# Mapping a two-helix minibinder onto ketosteroid isomerase

The target, ketosteroid isomerase from Xanthomonadaceae: MPADPKSVLTAANAAVSRGDHAAFLAHCTDDVVWHFIGDRTIRGKADIQRYMDEIYVRPPEVVVDRLIADTDHVVAIGRITITDADGQATTSDYSDAWRLRDGKLAELHAFVVARDD

The starting design, a 70-residue minibinder: NEEIRQQQIETLKAQIRELRAIIRQLQRIVFSLAGDDDPGAEQTKEQARAQLSEVHAQKRELRAQLKALQ

A model of the two together, with the target as the first chain:
Amino acid sequence: MPADPKSVLTAANAAVSRGDHAAFLAHCTDDVVWHFIGDRTIRGKADIQRYMDEIYVRPPEVVVDRLIADTDHVVAIGRITITDADGQATTSDYSDAWRLRDGKLAELHAFVVARDD
Amino acid sequence: NEEIRQQQIETLKAQIRELRAIIRQLQRIVFSLAGDDDPGAEQTKEQARAQLSEVHAQKRELRAQLKALQ
């Protein structure tokens, strides 16, 4: 299977958009790491799944303005809208820099800034 | 009178900005504790979510008042 970083990330994000967190994690390495810059680091699939299950109670709306990739990295720049259980939506600008290993998502550096609406 | 209406508009806008800042602070608490099942973390998240619900309702009211003046 060709490991084009843009295609891997696009497929993984599609899983999140349909609410399939297990399918997203199948695109990740077993030791995947999420660095939320300015907040915290979450390590490993189990902890990331708990985060996703709690925060993405409804599938987020993800807009990708740009994908920039090289051999083993892909950066997505865009906007994400998260709707909570009460129906309140928050839109953030994001820059997600992913490092891949063996064709899978291994490490995220996420810069996420909520918009004023 | 138009001067009074414009002052009311600016006051509402300032109040809405203040509520947005409070919402962000409360959201950061929830995000920073997401996935933490410790009872203390659960209680903190529950309180933050309850406050978020209240602040969102206040923001909705102020936005309705602002719309009525514009």

## The site and the starting contacts

Ketosteroid isomerase is an enzyme that shifts a double bond within steroid substrates. The site studied here combines a target helix (Arg50, Tyr51, Glu54, Ile55), strand residues (Asp39, Arg40, Ile82, Gln88, Thr90, Ala114) and loop residues (Asp86, Arg115, Asp116, Asp117). It is rich in acid, with a few greasy patches.

The binder is two helices joined by a loop. In the starting design, helix 1 placed Arg20 and Arg24 by target Asp116, Gln27 by Thr90, and Phe31 on Ile55. The loop residues Ala34 and Gly35 made backbone hydrogen bonds to target Arg40 and Glu54. On helix 2, Lys45 and Arg49 formed salt bridges with Glu54, His56 packed on Gln88, and Lys59 paired with Asp117.

Every structure here is a model, and every verdict on binding comes from a computed interface score, not an experiment. Each mutant was built on the running best and replaced it only if it scored better.

## Thr90, Asp86 and the Asp116–Asp117 loop

The first mutant, p.Gln27Ile + p.Ser53Arg, was predicted to boost binding and became the running best. Position 27 faces target Thr90 from helix 1; there a hydrogen bond gave way to packing by isoleucine. On helix 2, Ser53 had made only slight contact with target Asp86, whereas Arg53 packed on it and formed a salt bridge. The new charge pairing probably helped, but the two mutations were not separated.

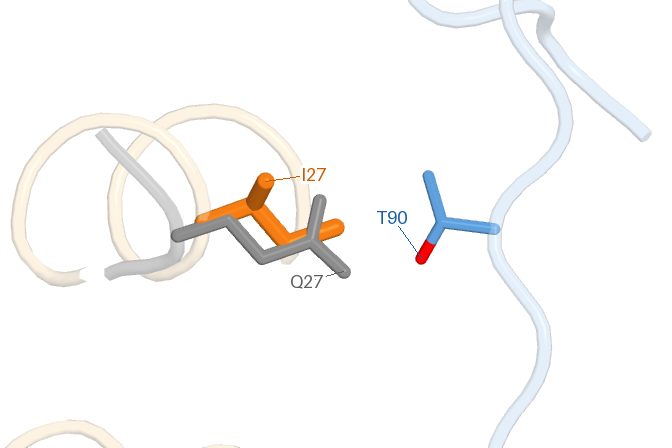
Close-up of p.Gln27Ile at target Thr90, with the old side chain in gray, the new one in orange and the target in blue. These views use one predicted model apiece and draw its polar contacts as dashes; the text counts only contacts that most of the models share.

The next mutant was p.Ala34Tyr + p.Lys59Tyr. Its predicted affinity was far lower, and the running best stood. Ala34, in the loop, had packed on target Tyr51, Glu54 and Ile55 while its backbone bonded to Arg40; Lys59, on helix 2, had paired with Asp117. The model gave no reliable placement for the mutant, so its contacts cannot be read. A bulky ring may not fit where alanine sat so closely, and tyrosine also removes the positive charge at 59.

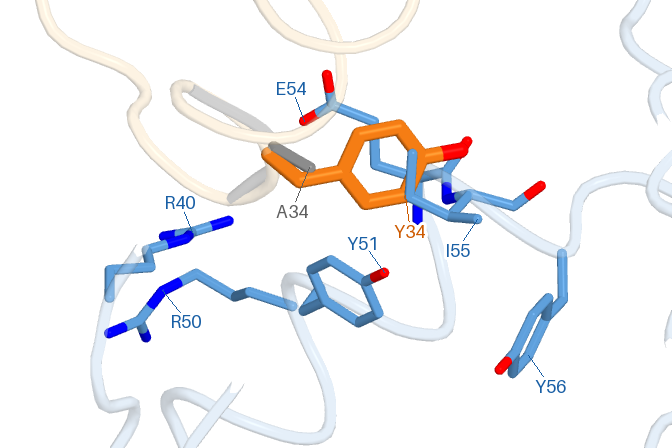
p.Ala34Tyr laid onto the earlier design's pose, near target Arg40, Tyr51, Glu54 and Ile55.

Then came p.Arg20Tyr, alone. It was about level with the running best by the score and was not carried forward. Arg20, on helix 1, had packed on target Asp116 and formed a salt bridge with Asp117. Tyr20 packed on both acids and hydrogen-bonded to Asp117. That polar, aromatic replacement apparently made up for the lost charge.

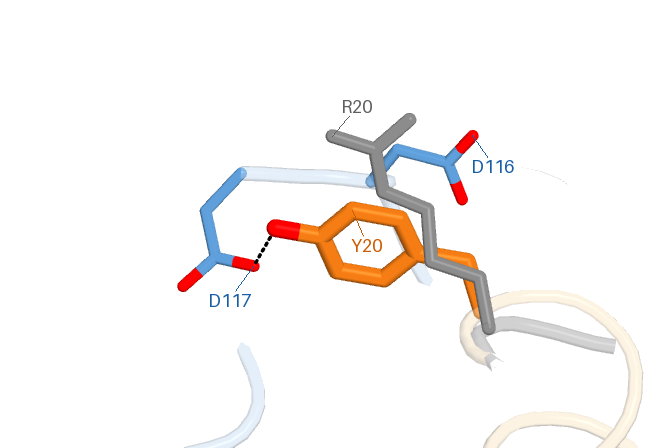
Close-up of p.Arg20Tyr with target Asp116 and Asp117.

## The end of helix 1 and its partners on helix 2

The mutant p.Phe31Glu + p.His56Tyr was a far poorer predicted binder, so the running best was kept. Phe31, near the end of helix 1, had packed on target Ile55 and Ile82, with its backbone bonded to Arg40. His56, on helix 2, had packed on and hydrogen-bonded to Gln88. No trustworthy pose emerged for the mutant. Placing a negative charge against two isoleucines is a plausible cause, though the change at 56 may have contributed.

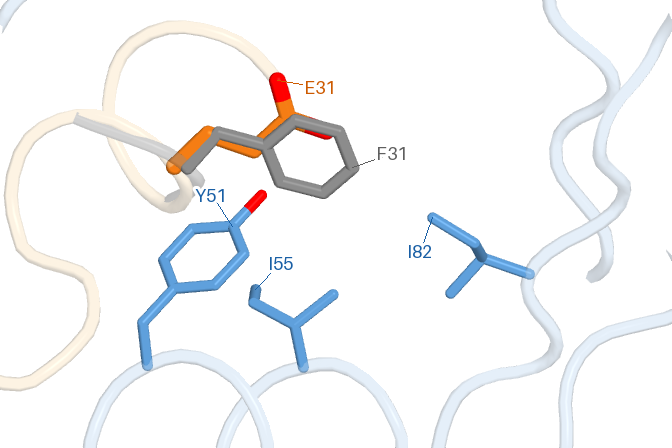
p.Phe31Glu laid onto the earlier design's pose, near target Tyr51, Ile55 and Ile82.

The mutant p.Leu33Val + p.Arg53Ala was also expected to hurt binding badly, and it was dropped. Leu33, at the end of helix 1, had only grazed target Arg40 and Glu54. Arg53 had held its salt bridge with Asp86, which alanine cannot form. That loss is the likelier culprit, but the model was too uncertain to show what replaced either contact.

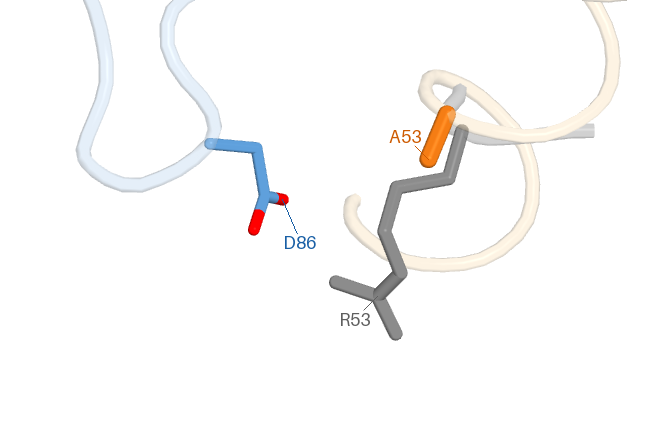
p.Arg53Ala laid onto the earlier design's pose, near target Asp86.

With p.Arg20Gln + p.Leu33Phe, the predicted affinity was essentially unchanged, and the running best stayed in place. Gln20 still packed on target Asp116 but lost the salt bridge with Asp117. Phe33 kept a slight contact with Arg40 and none with Glu54. Either the charge at 20 contributed little to the score, or the two mutations offset each other.

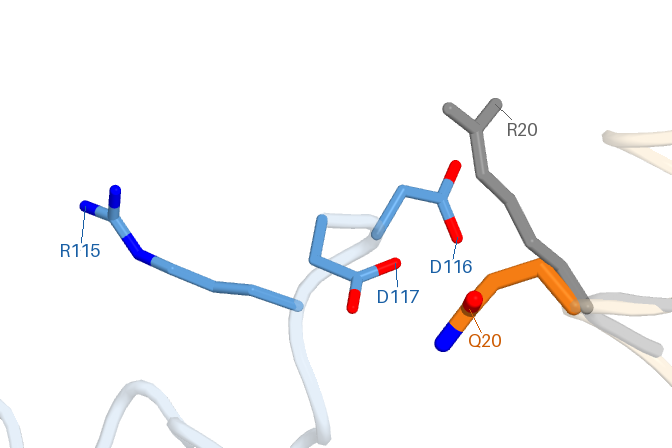
Close-up of p.Arg20Gln with target Arg115, Asp116 and Asp117.

## Thr90, Glu54 and the loop between the helices

The mutant p.Ile27His + p.Arg49Lys was inferior by the score and was not kept. His27 still packed on target Thr90, as isoleucine had. On helix 2, Arg49 had formed a salt bridge with target Glu54, while Lys49 made only marginal contact. The lost salt bridge may explain the drop, although the less greasy side chain at 27 could have added to it.

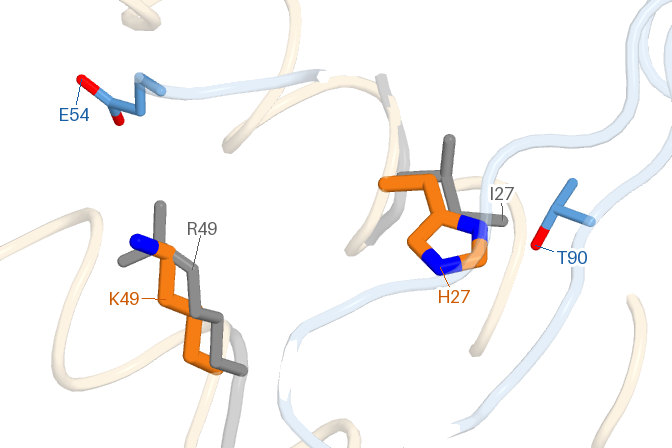
Close-up of p.Ile27His + p.Arg49Lys with target Thr90 and Glu54.

In p.Ala34Tyr + p.His56Leu, the loop tyrosine met a different partner. Predicted binding was greatly diminished, and the running best remained. Leucine at 56 cannot make the hydrogen bond that His56 had made to target Gln88. Again the model did not settle on a pose. Tyr34 was common to both failures, which fits a loop too tight for a large side chain, but it was never tested alone.

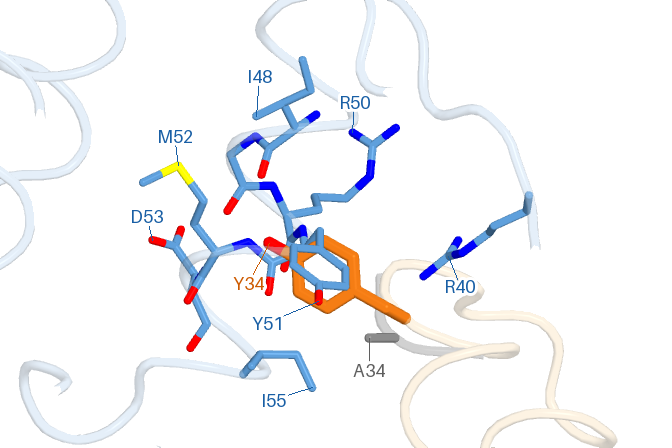
p.Ala34Tyr laid onto the earlier design's pose, near target Arg40, Tyr51 and Ile55.

The mutant p.Arg20Met + p.Arg63Glu was far inferior by the score and went no further. Arg20 had paired with target Asp117, and Arg63, on helix 2, had lightly touched the same residue. Together the mutations removed two positive charges and added a negative one beside an acidic loop. Repulsion is a reasonable inference, but the mutant's pose was too unsure to confirm it.

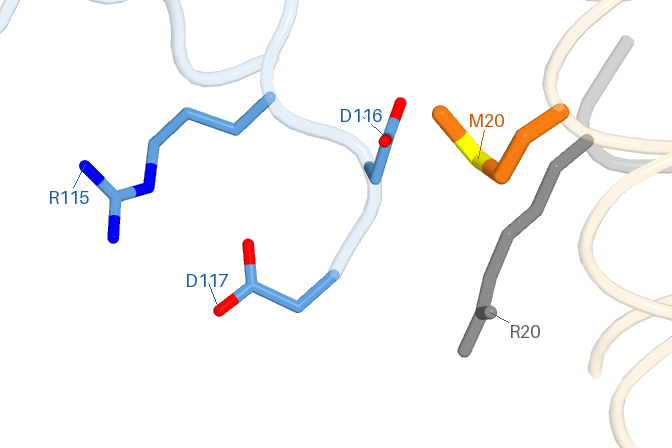
Close-up of p.Arg20Met with target Arg115, Asp116 and Asp117.

## Position 31 and the Glu54 contact

The mutant p.Arg20Asn + p.Phe31His was a better predicted binder and became the new running best. Asn20 kept its packing on target Asp116 without the salt bridge to Asp117. His31 kept its backbone bond to Arg40 but lost the packing on Ile55 and Ile82. Elsewhere, the side chain of binder Arg28 gained a hydrogen bond to the backbone of target Gly38. That gain may have helped, but the contacts do not clearly explain why the exchange paid off.

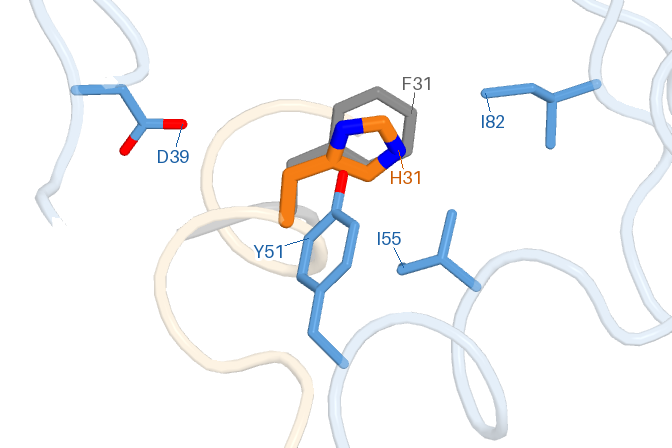
Close-up of p.Phe31His with target Asp39, Tyr51, Ile55 and Ile82.

Next, p.Lys45Glu was tested alone. It was predicted to diminish binding, and the running best was unchanged. Lys45, on helix 2, had packed on target Glu54 and formed a salt bridge with it; Glu45 set like charge against like. Repulsion is the natural reading. A new backbone bond from binder Gly35 to target Arg50 did not compensate.

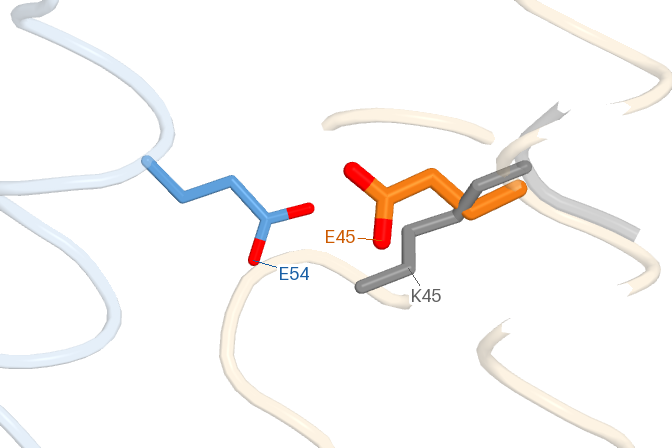
Close-up of p.Lys45Glu with target Glu54.

The mutant p.His31Phe + p.Lys45Gln had a much lower predicted affinity and was set aside. Phe31 regained its packing on target Ile55 and Ile82, but neutral Gln45 only brushed Glu54, and binder Arg24 lost its packing on Ala114. The missing charge at 45 probably cost something, while the restored greasy contact was not enough to rescue the score.

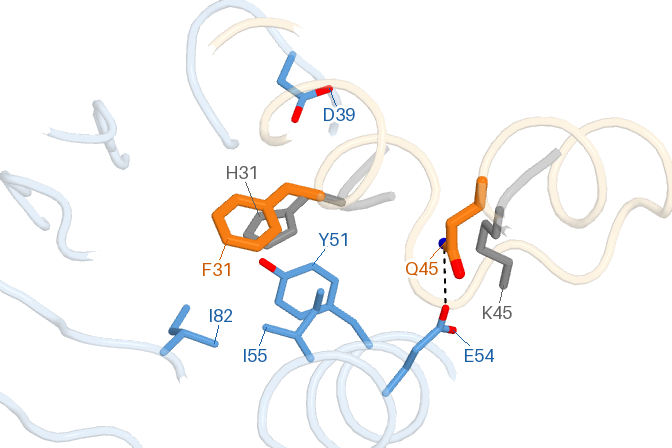
Close-up of p.His31Phe + p.Lys45Gln with target Tyr51, Glu54, Ile55 and Ile82.

With p.His31Phe + p.Arg53Ser, binding was again expected to suffer, though less severely, and the running best held. Phe31 packed on the same two isoleucines, while Ser53 made no lasting contact with the target. Losing the salt bridge to Asp86 is a likely contributor; the share due to position 31 remains open.

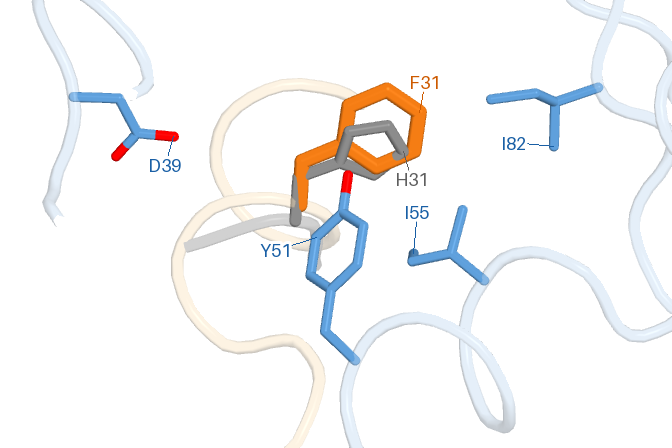
Close-up of p.His31Phe with target Asp39, Tyr51, Ile55 and Ile82.

## The Gly38–Asp39 edge, Asp86 and Ala114–Asp116

The mutant p.Arg28Ala + p.Arg53Gln was a poorer predicted binder and was not adopted. Ala28 lost the helix 1 hydrogen bond to the backbone of target Gly38. Gln53 kept a hydrogen bond to Asp86 but no salt bridge, and binder Ser32 lost its bond to Asp39. Fewer polar and charged contacts fit the decline, without showing which mattered most.

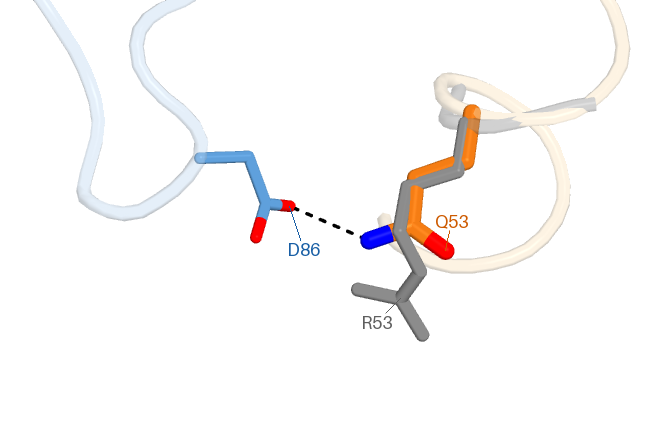
Close-up of p.Arg53Gln with target Asp86.

The mutant p.Arg28Gln + p.Arg53Thr was likewise inferior by the score, leaving the running best in place. Gln28 exchanged the Gly38 contact for a hydrogen bond to target Asp39, but Thr53 had no stable partner. Binder Arg24 also stopped packing on Ala114. The lost charge pairing at Asp86 is again a plausible part of the cause.

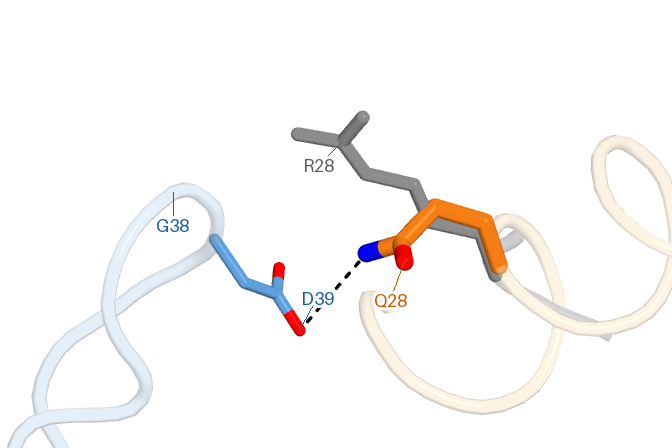
Close-up of p.Arg28Gln with target Gly38 and Asp39.

The mutant p.Arg24His, a single change on helix 1, was superior by the score and became the running best. Arg24 had packed on target Ala114 and formed a salt bridge with Asp116. His24 packed on both residues, and its side chain hydrogen-bonded to the backbone of Arg115. A smaller aromatic side chain that is still polar seems to suit this mixed surface, even without the salt bridge.

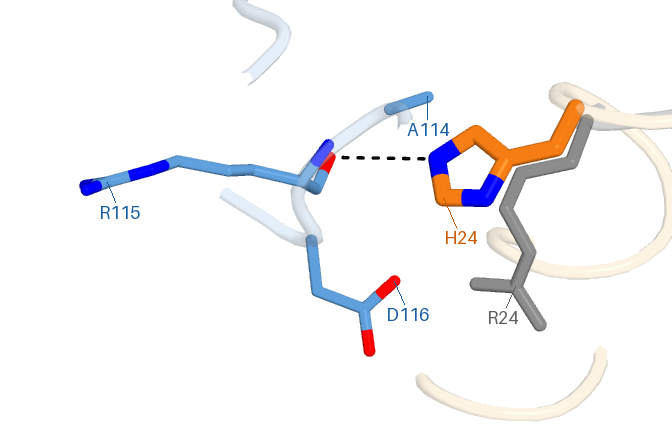
Close-up of p.Arg24His with target Ala114, Arg115 and Asp116.

## The finished complex

That mutant was the overall best, with a far higher predicted affinity than the starting design. It carries p.Arg20Asn, p.Arg24His, p.Gln27Ile, p.Phe31His and p.Ser53Arg: NEEIRQQQIETLKAQIRELNAIIHQLIRIVHSLAGDDDPGAEQTKEQARAQLREVHAQKRELRAQLKALQ

In its confidently modelled interface, His31 also hydrogen-bonds to target Tyr51 and packs on Ile55. The Arg28 contact with Gly38 no longer appears.

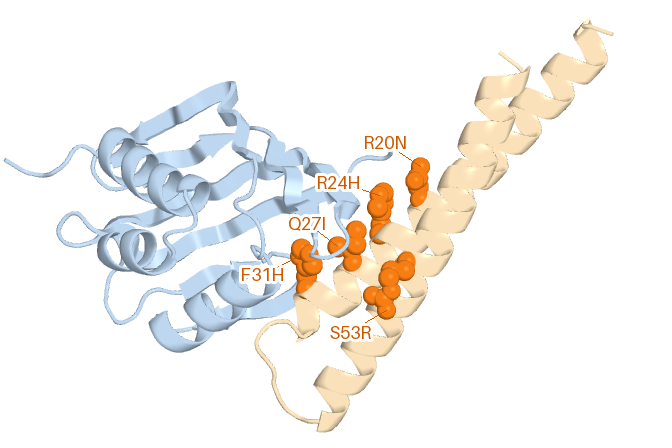
The whole final complex, with the target in pale blue, the binder in pale orange and the side chains that differ from the start as orange spheres.

## What this target wants from a binder

The predictions favor positive charge on helix 2 facing the target's acids. Lys45 is the clearest case, since glutamate there lowered the score by itself. Arg53 belongs opposite Asp86: every replacement scored worse, though always alongside another mutation. Arg49 opposite Glu54 and Lys59 opposite Asp117 are sensible to keep, on thinner evidence.

Helix 1 calls for more than charge. Histidine at 24 has the cleanest support, having improved the score alone. Position 20 tolerates polar side chains beside Asp116, and its salt bridge seems dispensable. Isoleucine at 27 suits Thr90, and histidine at 31 sits in the best design, but neither was isolated.

The predictions favor a small residue at loop position 34 and caution about replacing His56. They argue against adding negative charge near Glu54, and probably near Asp117 too. Binder Glu42 still sits close to Glu54 and was never mutated, so it remains an open question.